The target is a SUF system NifU family Fe-S cluster assembly protein from Spiroplasma.

Target sequence: MNSLIKDNNYYRQIIVDHYSNPINKGILKTKESLTFHHYSNSCVDDFYFEITFNKNVVANAKFEGIGCAISTASIDIFASLIINKTIAEVLTINENYQNMLAAKKYQENILEDLLAFKNVLKQPNRIRCALIISESINEILLVKQGKK

Starting minibinder: NIIEKIFKELLDDKNKSSLERKIVVTSYRIYSLYEFMVEEFAIDGPTEEDVEYNIEKLLNFIEELIKLIKEYLN

Modelled complex:
Amino acid sequence: MNSLIKDNNYYRQIIVDHYSNPINKGILKTKESLTFHHYSNSCVDDFYFEITFNKNVVANAKFEGIGCAISTASIDIFASLIINKTIAEVLTINENYQNMLAAKKYQENILEDLLAFKNVLKQPNRIRCALIISESINEILLVKQGKK
Amino acid sequence: NIIEKIFKELLDDKNKSSLERKIVVTSYRIYSLYEFMVEEFAIDGPTEEDVEYNIEKLLNFIEELIKLIKEYLN
């Protein structure tokens, strides 16, 4: 992949790579980790997402499970992006990701490879898949911050 | 989508061996990659690079499925 040109072909390949050979598969189950289980009665998407914290910083992010290409790839990409980020930074990334998927104004530069899901807006039945990670992160962070 | 519902039923069924589950999971991954390809290519036409890359990944999954099926049949 030519990293100097980030066109639709580049982003499709990013999704396929993260679907086929995810980087962050393999839950660690440490004392400092929090997990969330996304389950649906109506679709295959069934994921455990785990964030490991060092105080207010994400030390690691992992997942297990199975789902569609878009859900799996977005989970894997998002997991890589939030490592070494503070809770505040993760919340900002997540808000901009949600805005992108809602066709609202957002900051492209902070999303990095999550920009691969920009074209999901043209696939309305797949927006739900792309939002699974966003919802899972919100649930974990609410627990971490003592709001759940 | 009937195919998605069938895979959901198969994955929810806990009366499978580990090997049988791997066969279902690998089959679903092939299906899901195919669906991604079809949906993306309906938005704009595929490049030659897209076709080659997607076929390569599909063939890798198919090769894995064949190995699992051979193990199951032995």

All structures and binding outcomes here are computed predictions, untested by experiment.

Does p.Lys8Ala + p.Tyr28Met strengthen the starting binder's hold on the target?

Prediction: No, binding gets much weaker. The binder's Lys8 hydrogen-bonds to target Tyr39 and the backbone of Ser40 and Cys43, whereas alanine only grazes that loop. Binder Met28 keeps the tyrosine's packing against target Val44, Ile66 and Gly67, so losing the lysine is the likelier cause.

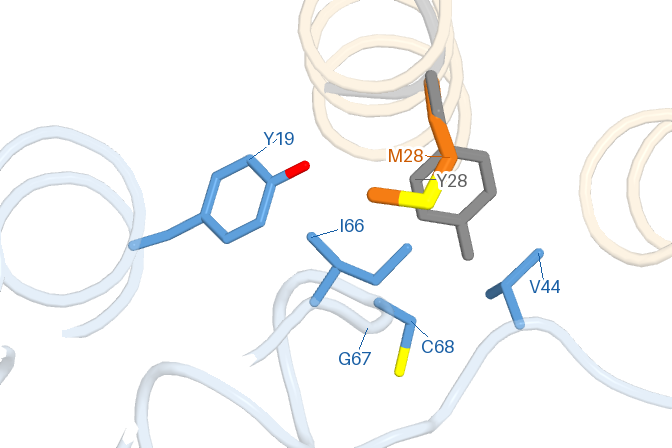
The p.Tyr28Met swap, with the old side chain in gray, the new in orange, and target residues including Val44, Ile66 and Gly67 in blue. In every panel, a dashed line is a polar contact in that particular model; only those that persist from model to model count as bonds in the text.

Would p.Ser32Lys + p.Leu33Glu + p.Thr47Ser make binding weaker than in the starting design, or stronger?

Prediction: Far weaker, most likely. Originally, binder Ser32 bonds to the backbone of target Ala69, Leu33 rests on target Val16 and Tyr19, and Thr47 bonds to target Asn9. The new design cannot be placed reliably, leaving no contacts to interpret. Charged side chains may be costly to bury on this largely nonpolar patch.

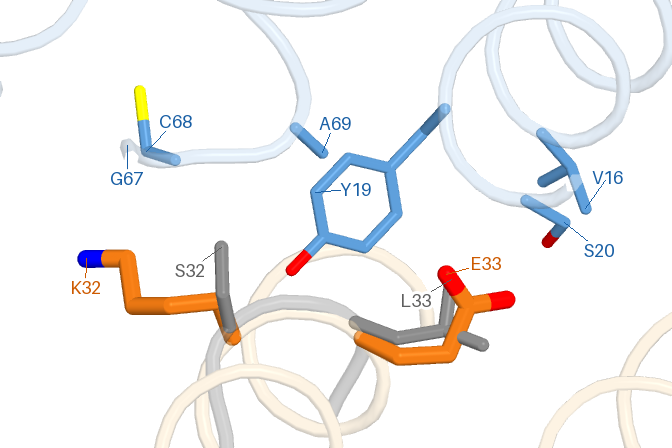
The p.Ser32Lys + p.Leu33Glu swaps beside target Val16, Tyr19 and Ala69.

If you try p.Arg29His + p.Asp50Thr in the starting binder, what outcome do you anticipate?

Prediction: An improvement. In the binder's second helix, His29 still bonds to target Tyr19, adds packing on Ile66, and removes arginine's positive charge from beside target Lys25. In the third helix, Thr50 trades a salt bridge with target Arg12 for packing and hydrogen bonds to target Asn9 and Gln13. Either swap could explain the gain, and both carry forward in the best design so far.

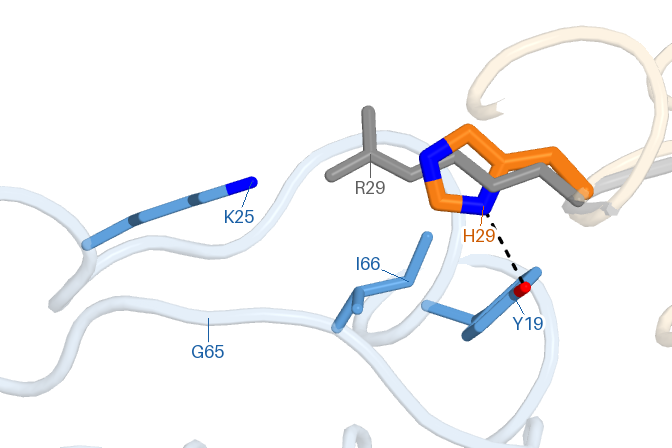
The p.Arg29His swap with target Tyr19, Lys25 and Ile66.

Is the p.Ser32Gly + p.Ile43Met + p.Phe61Leu design a poorer binder than the best so far?

Prediction: Yes, a poorer binder. Binder Gly32 loses serine's hydrogen bonds to target Tyr19 and Ala69, and glycine also tends to loosen helices. Binder Met43 keeps target Lys122 and Gln123 but misses Asn119, while Leu61 loses the phenylalanine's contact with target Ser20. These losses may add up.

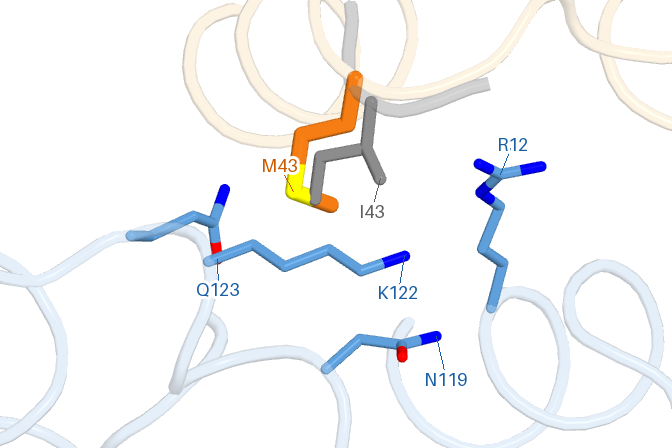
The p.Ile43Met swap near target Asn119, Lys122 and Gln123.

How does the p.Phe7Met + p.Lys8Arg + p.Pro46Arg design bind compared with the best so far?

Prediction: It binds much more weakly. Binder Arg8 gains a salt bridge with target Asp46 but drops lysine's hydrogen bonds to Tyr39 and Ser40. Binder positions 7 and 46 have little contact before or after. Positive charge alone may not satisfy this target loop, though replacing a phenylalanine and a loop proline could also disturb the binder's fold.

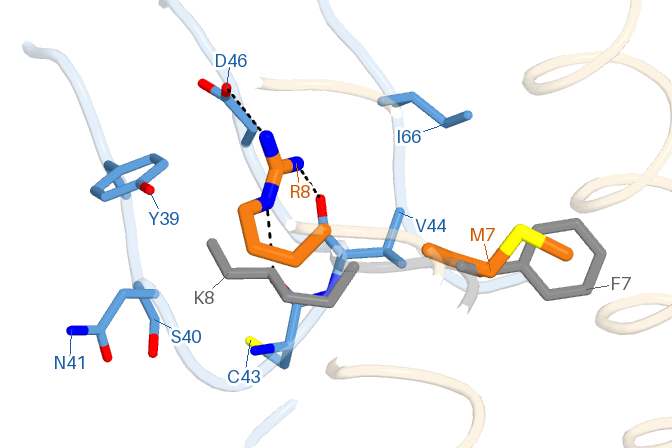
The p.Phe7Met + p.Lys8Arg swaps by target Tyr39, Cys43, Val44 and Asp46.

Does p.Tyr28Val + p.Glu39His leave the binding of the best design so far intact?

Prediction: No, it impairs binding severely. Binder Val28 still touches target Val44 and Ile66 but falls short of Gly67. Binder His39 contacts target Gln123 and Arg126 without glutamate's salt bridge to the arginine. Reduced coverage and the missing charge pair are both plausible causes.

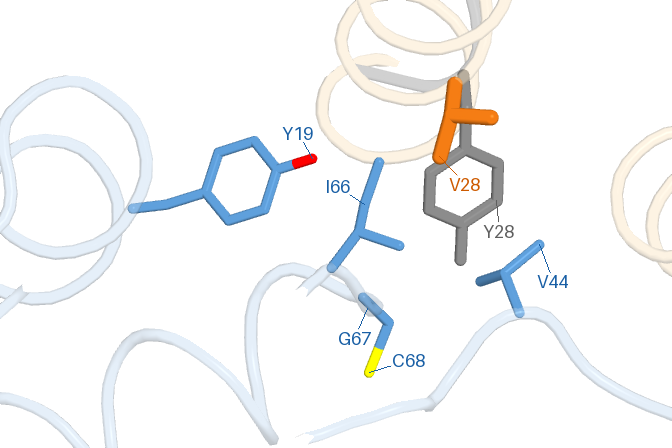
The p.Tyr28Val swap with target Val44, Ile66 and Gly67.

Does p.Leu33Asp + p.Phe36Met give the best design so far a stronger hold?

Prediction: No, binding gets weaker. Binder Phe36 nestles among target Arg12, Ile15, Val16, Ala69 and Ile70, whereas methionine meets Ile70 and Arg126. Binder Asp33 exchanges leucine's packing on target Val16 for a hydrogen bond to Tyr19. The whole binder shifts, suggesting that the original hydrophobic pair helps seat it.

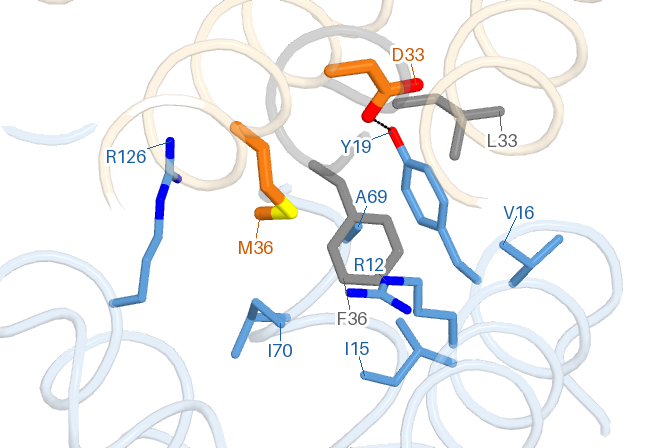
The p.Leu33Asp + p.Phe36Met swaps among target Val16, Tyr19, Ile70 and Arg126.

Would p.Phe36Val + p.Lys57Arg make the best design so far a weaker binder, or a stronger one?

Prediction: Much weaker, most likely. Binder Val36 only brushes target Val16 and Ala69. Binder Arg57 retains contact with target Val16 and adds a salt bridge to Asp17, apparently too little compensation. Valine is hydrophobic, but it seems too small to stand in for the ring.

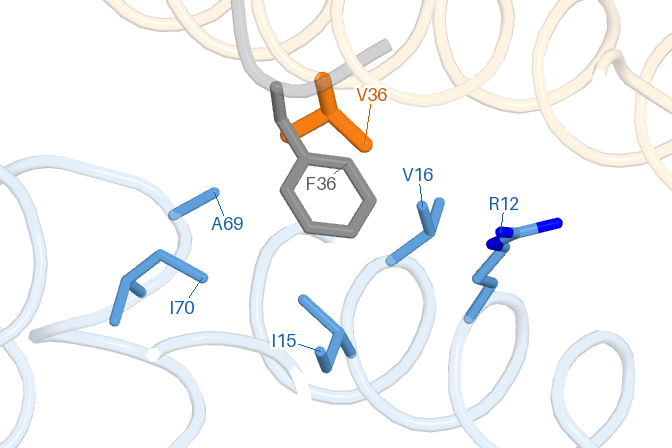
The p.Phe36Val swap facing target Ile15, Val16, Ala69 and Ile70.

If you put p.Phe36Glu + p.Tyr53Phe into the best design so far, what do you expect?

Prediction: A steep decline. Binder Glu36 leaves the hydrophobic patch and pairs with target Arg126. Binder Phe53, lacking the hydroxyl that bonds to target Asp17, now lies against Val16, Tyr19 and Ala69. The binder moves, and even its distant Lys8 loses the bond to target Tyr39. A new salt bridge again seems poor payment for lost packing.

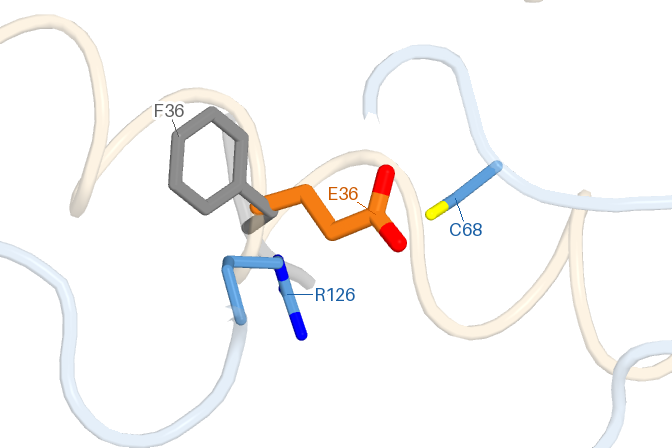
The p.Phe36Glu swap near target Cys68 and Arg126, with the old binder overlaid on the new pose.

Is the p.Lys8Asp + p.Val25Leu + p.Tyr53Asn design a poorer binder than the best so far?

Prediction: Yes, far poorer. Binder Asp8 touches target Cys43 and Val44 but makes none of lysine's hydrogen bonds. Binder Leu25 stays on target Ile66, and Asn53 bonds to target Gln13 instead of Asp17. The lysine swap is the leading suspect, since a carboxylate cannot donate hydrogen bonds to backbone carbonyls.

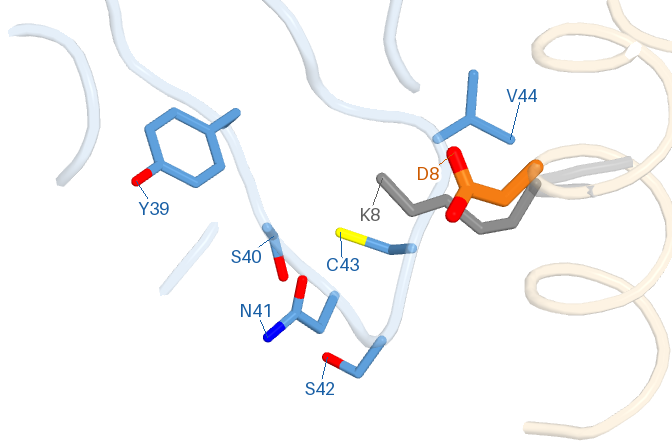
The p.Lys8Asp swap beside the target loop from Tyr39 to Val44.

How does binding with p.His29Met + p.Lys57Leu + p.Phe61Tyr compare with the best design so far?

Prediction: It is weaker. Binder Met29 still leans on target Tyr19 but loses histidine's hydrogen bond to it and the contact with Ile66. Binder position 57 switches from target Val16 to Ser20, which Tyr61 touches just as phenylalanine does. The cost may lie at binder position 29 or 57, but this design cannot separate the swaps.

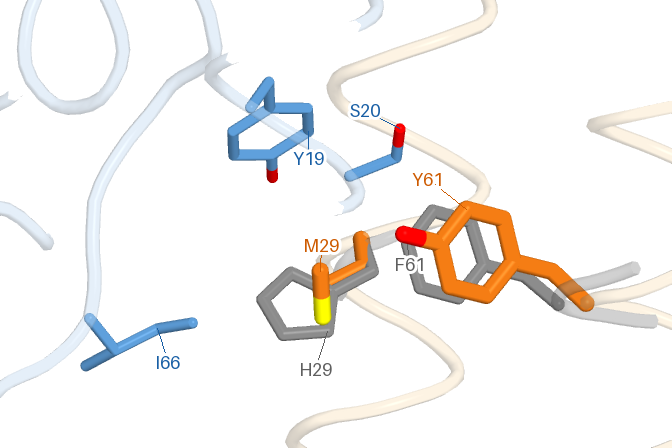
The p.His29Met + p.Phe61Tyr swaps with target Tyr19, Ser20 and Ile66.

Does p.Glu40Gln + p.Tyr53Phe leave binding intact in the best design so far?

Prediction: No, it impairs binding. Neutral Gln40 in the binder gives up the salt bridge to target Arg12 and the hydrogen bonds to Arg12 and Asn119. Binder Phe53 packs along target Gln13, Val16 and Asp17 but cannot hydrogen-bond to the aspartate. Binder Thr47 and Thr50 also lose their bonds to target Asn9, so a wider polar network may be loosening.

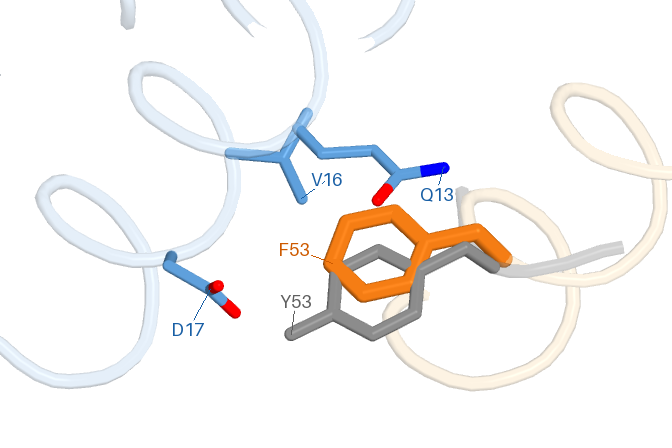
The p.Tyr53Phe swap against target Gln13, Val16 and Asp17.

Does p.His29Leu + p.Ser32Glu + p.Asp44Glu strengthen the grip of the best design so far?

Prediction: No, binding gets weaker. Binder Leu29 and Glu32 both touch target Tyr19, but neither preserves a hydrogen bond to it. Glu32 gains a salt bridge with target Arg126, while binder Glu44 loses aspartate's bridge with target Arg12 despite carrying the same charge. The losses appear to outweigh the gains.

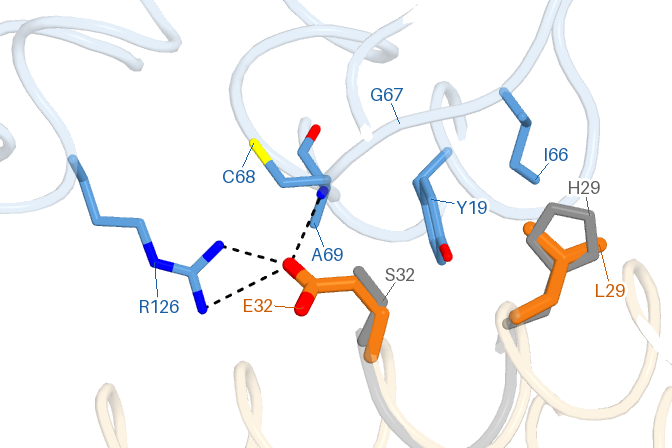
The p.His29Leu + p.Ser32Glu swaps around target Tyr19, Ile66, Ala69 and Arg126.

Would binding with p.Lys8Asp + p.Lys57Gly be weaker than in the best design so far, or stronger?

Prediction: Far weaker, most likely. Binder Asp8 merely skims the target loop that lysine holds with hydrogen bonds, and Gly57 has no side chain to lay on target Val16. Every design replacing binder Lys8 has fared much worse, which points to an anchoring role, although each includes other swaps.

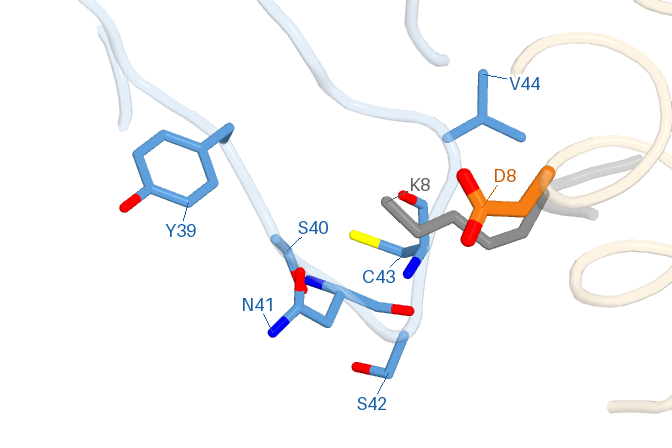
The p.Lys8Asp swap near target Asn41, Cys43 and Val44.

If you try p.Leu11Phe + p.His29Lys in the best design so far, what do you anticipate?

Prediction: Essentially no change. Binder Phe11 covers target Val44 and Ile66 as leucine does. Binder Lys29 keeps the packing on target Tyr19 and Ile66, but loses the hydrogen bond and brings a positive charge near target Lys25. Either these features matter little or the larger Phe11 compensates; the contacts do not say which. Neither swap is kept.

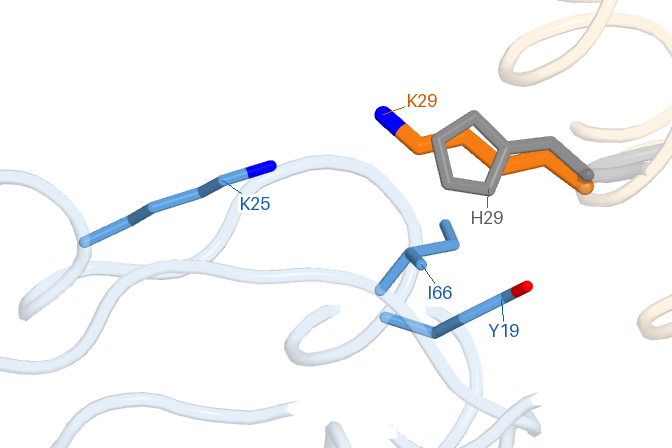
The p.His29Lys swap with target Tyr19, Lys25 and Ile66.

Is the p.Glu40Gln + p.Thr47Ser + p.Asn54Met design a poorer binder than the best so far?

Prediction: No, it is a better binder. Binder Met54 settles against target Val16, which asparagine hardly reaches. Binder Gln40 hydrogen-bonds to target Arg12 without the salt bridge, and Ser47 preserves the backbone bond to target Asn9. Gln40 and Ser47 also appear in designs predicted to be weaker, so the added hydrophobic contact is a tempting explanation, though Met54 is never tested alone. All three swaps are kept.

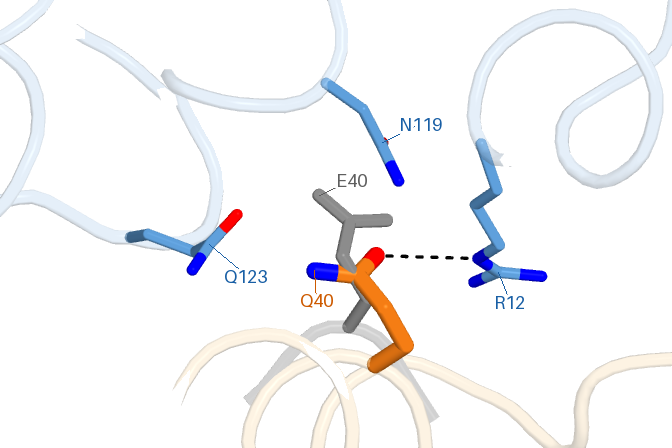
The p.Glu40Gln swap beside target Arg12, Asn119 and Gln123.

The best design overall carries p.Arg29His + p.Glu40Gln + p.Thr47Ser + p.Asp50Thr + p.Asn54Met. Its interface is modelled with confidence, and it is predicted to bind far better than the start.

Final sequence: NIIEKIFKELLDDKNKSSLERKIVVTSYHIYSLYEFMVEQFAIDGPSEETVEYMIEKLLNFIEELIKLIKEYLN

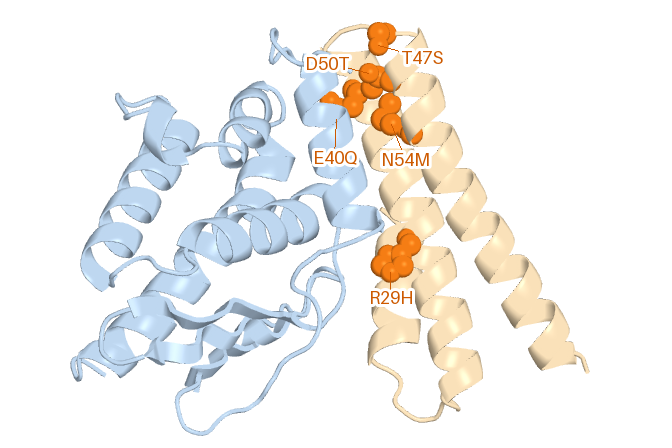
The final complex, with the target in pale blue, the binder in pale orange, and side chains that differ from the start as orange spheres.

What does this target want from a binder? Because the swaps come in groups, individual roles are inferences. The predictions most consistently favor two binder anchors: Lys8, donating hydrogen bonds to the target loop from Tyr39 to Cys43, and Phe36, a large hydrophobic ring against target Ile15, Val16, Ala69 and Ile70. They also favor broad packing around these anchors, with the binder's aromatic Tyr28 across target Val44, Ile66 and Gly67, and its nonpolar Leu33 and Met54 on target Val16.

Among polar contacts, the favored binder has a small Ser32 bonding to target Tyr19 and Ala69, Thr50 bonding to target Asn9 and Gln13, and Tyr53 offering its hydroxyl to target Asp17. Its acidic Glu39 and Asp44 pair with target Arg126 and Arg12, respectively. Binder position 29 suits histidine, with lysine tolerated alongside Phe11, and position 40 need not always be charged.

The predictions argue against replacing binder Lys8, even with arginine, shrinking Phe36 or Tyr28, and putting charges at binder positions 32, 33 or 36. A new salt bridge is not expected to make up for a lost anchor.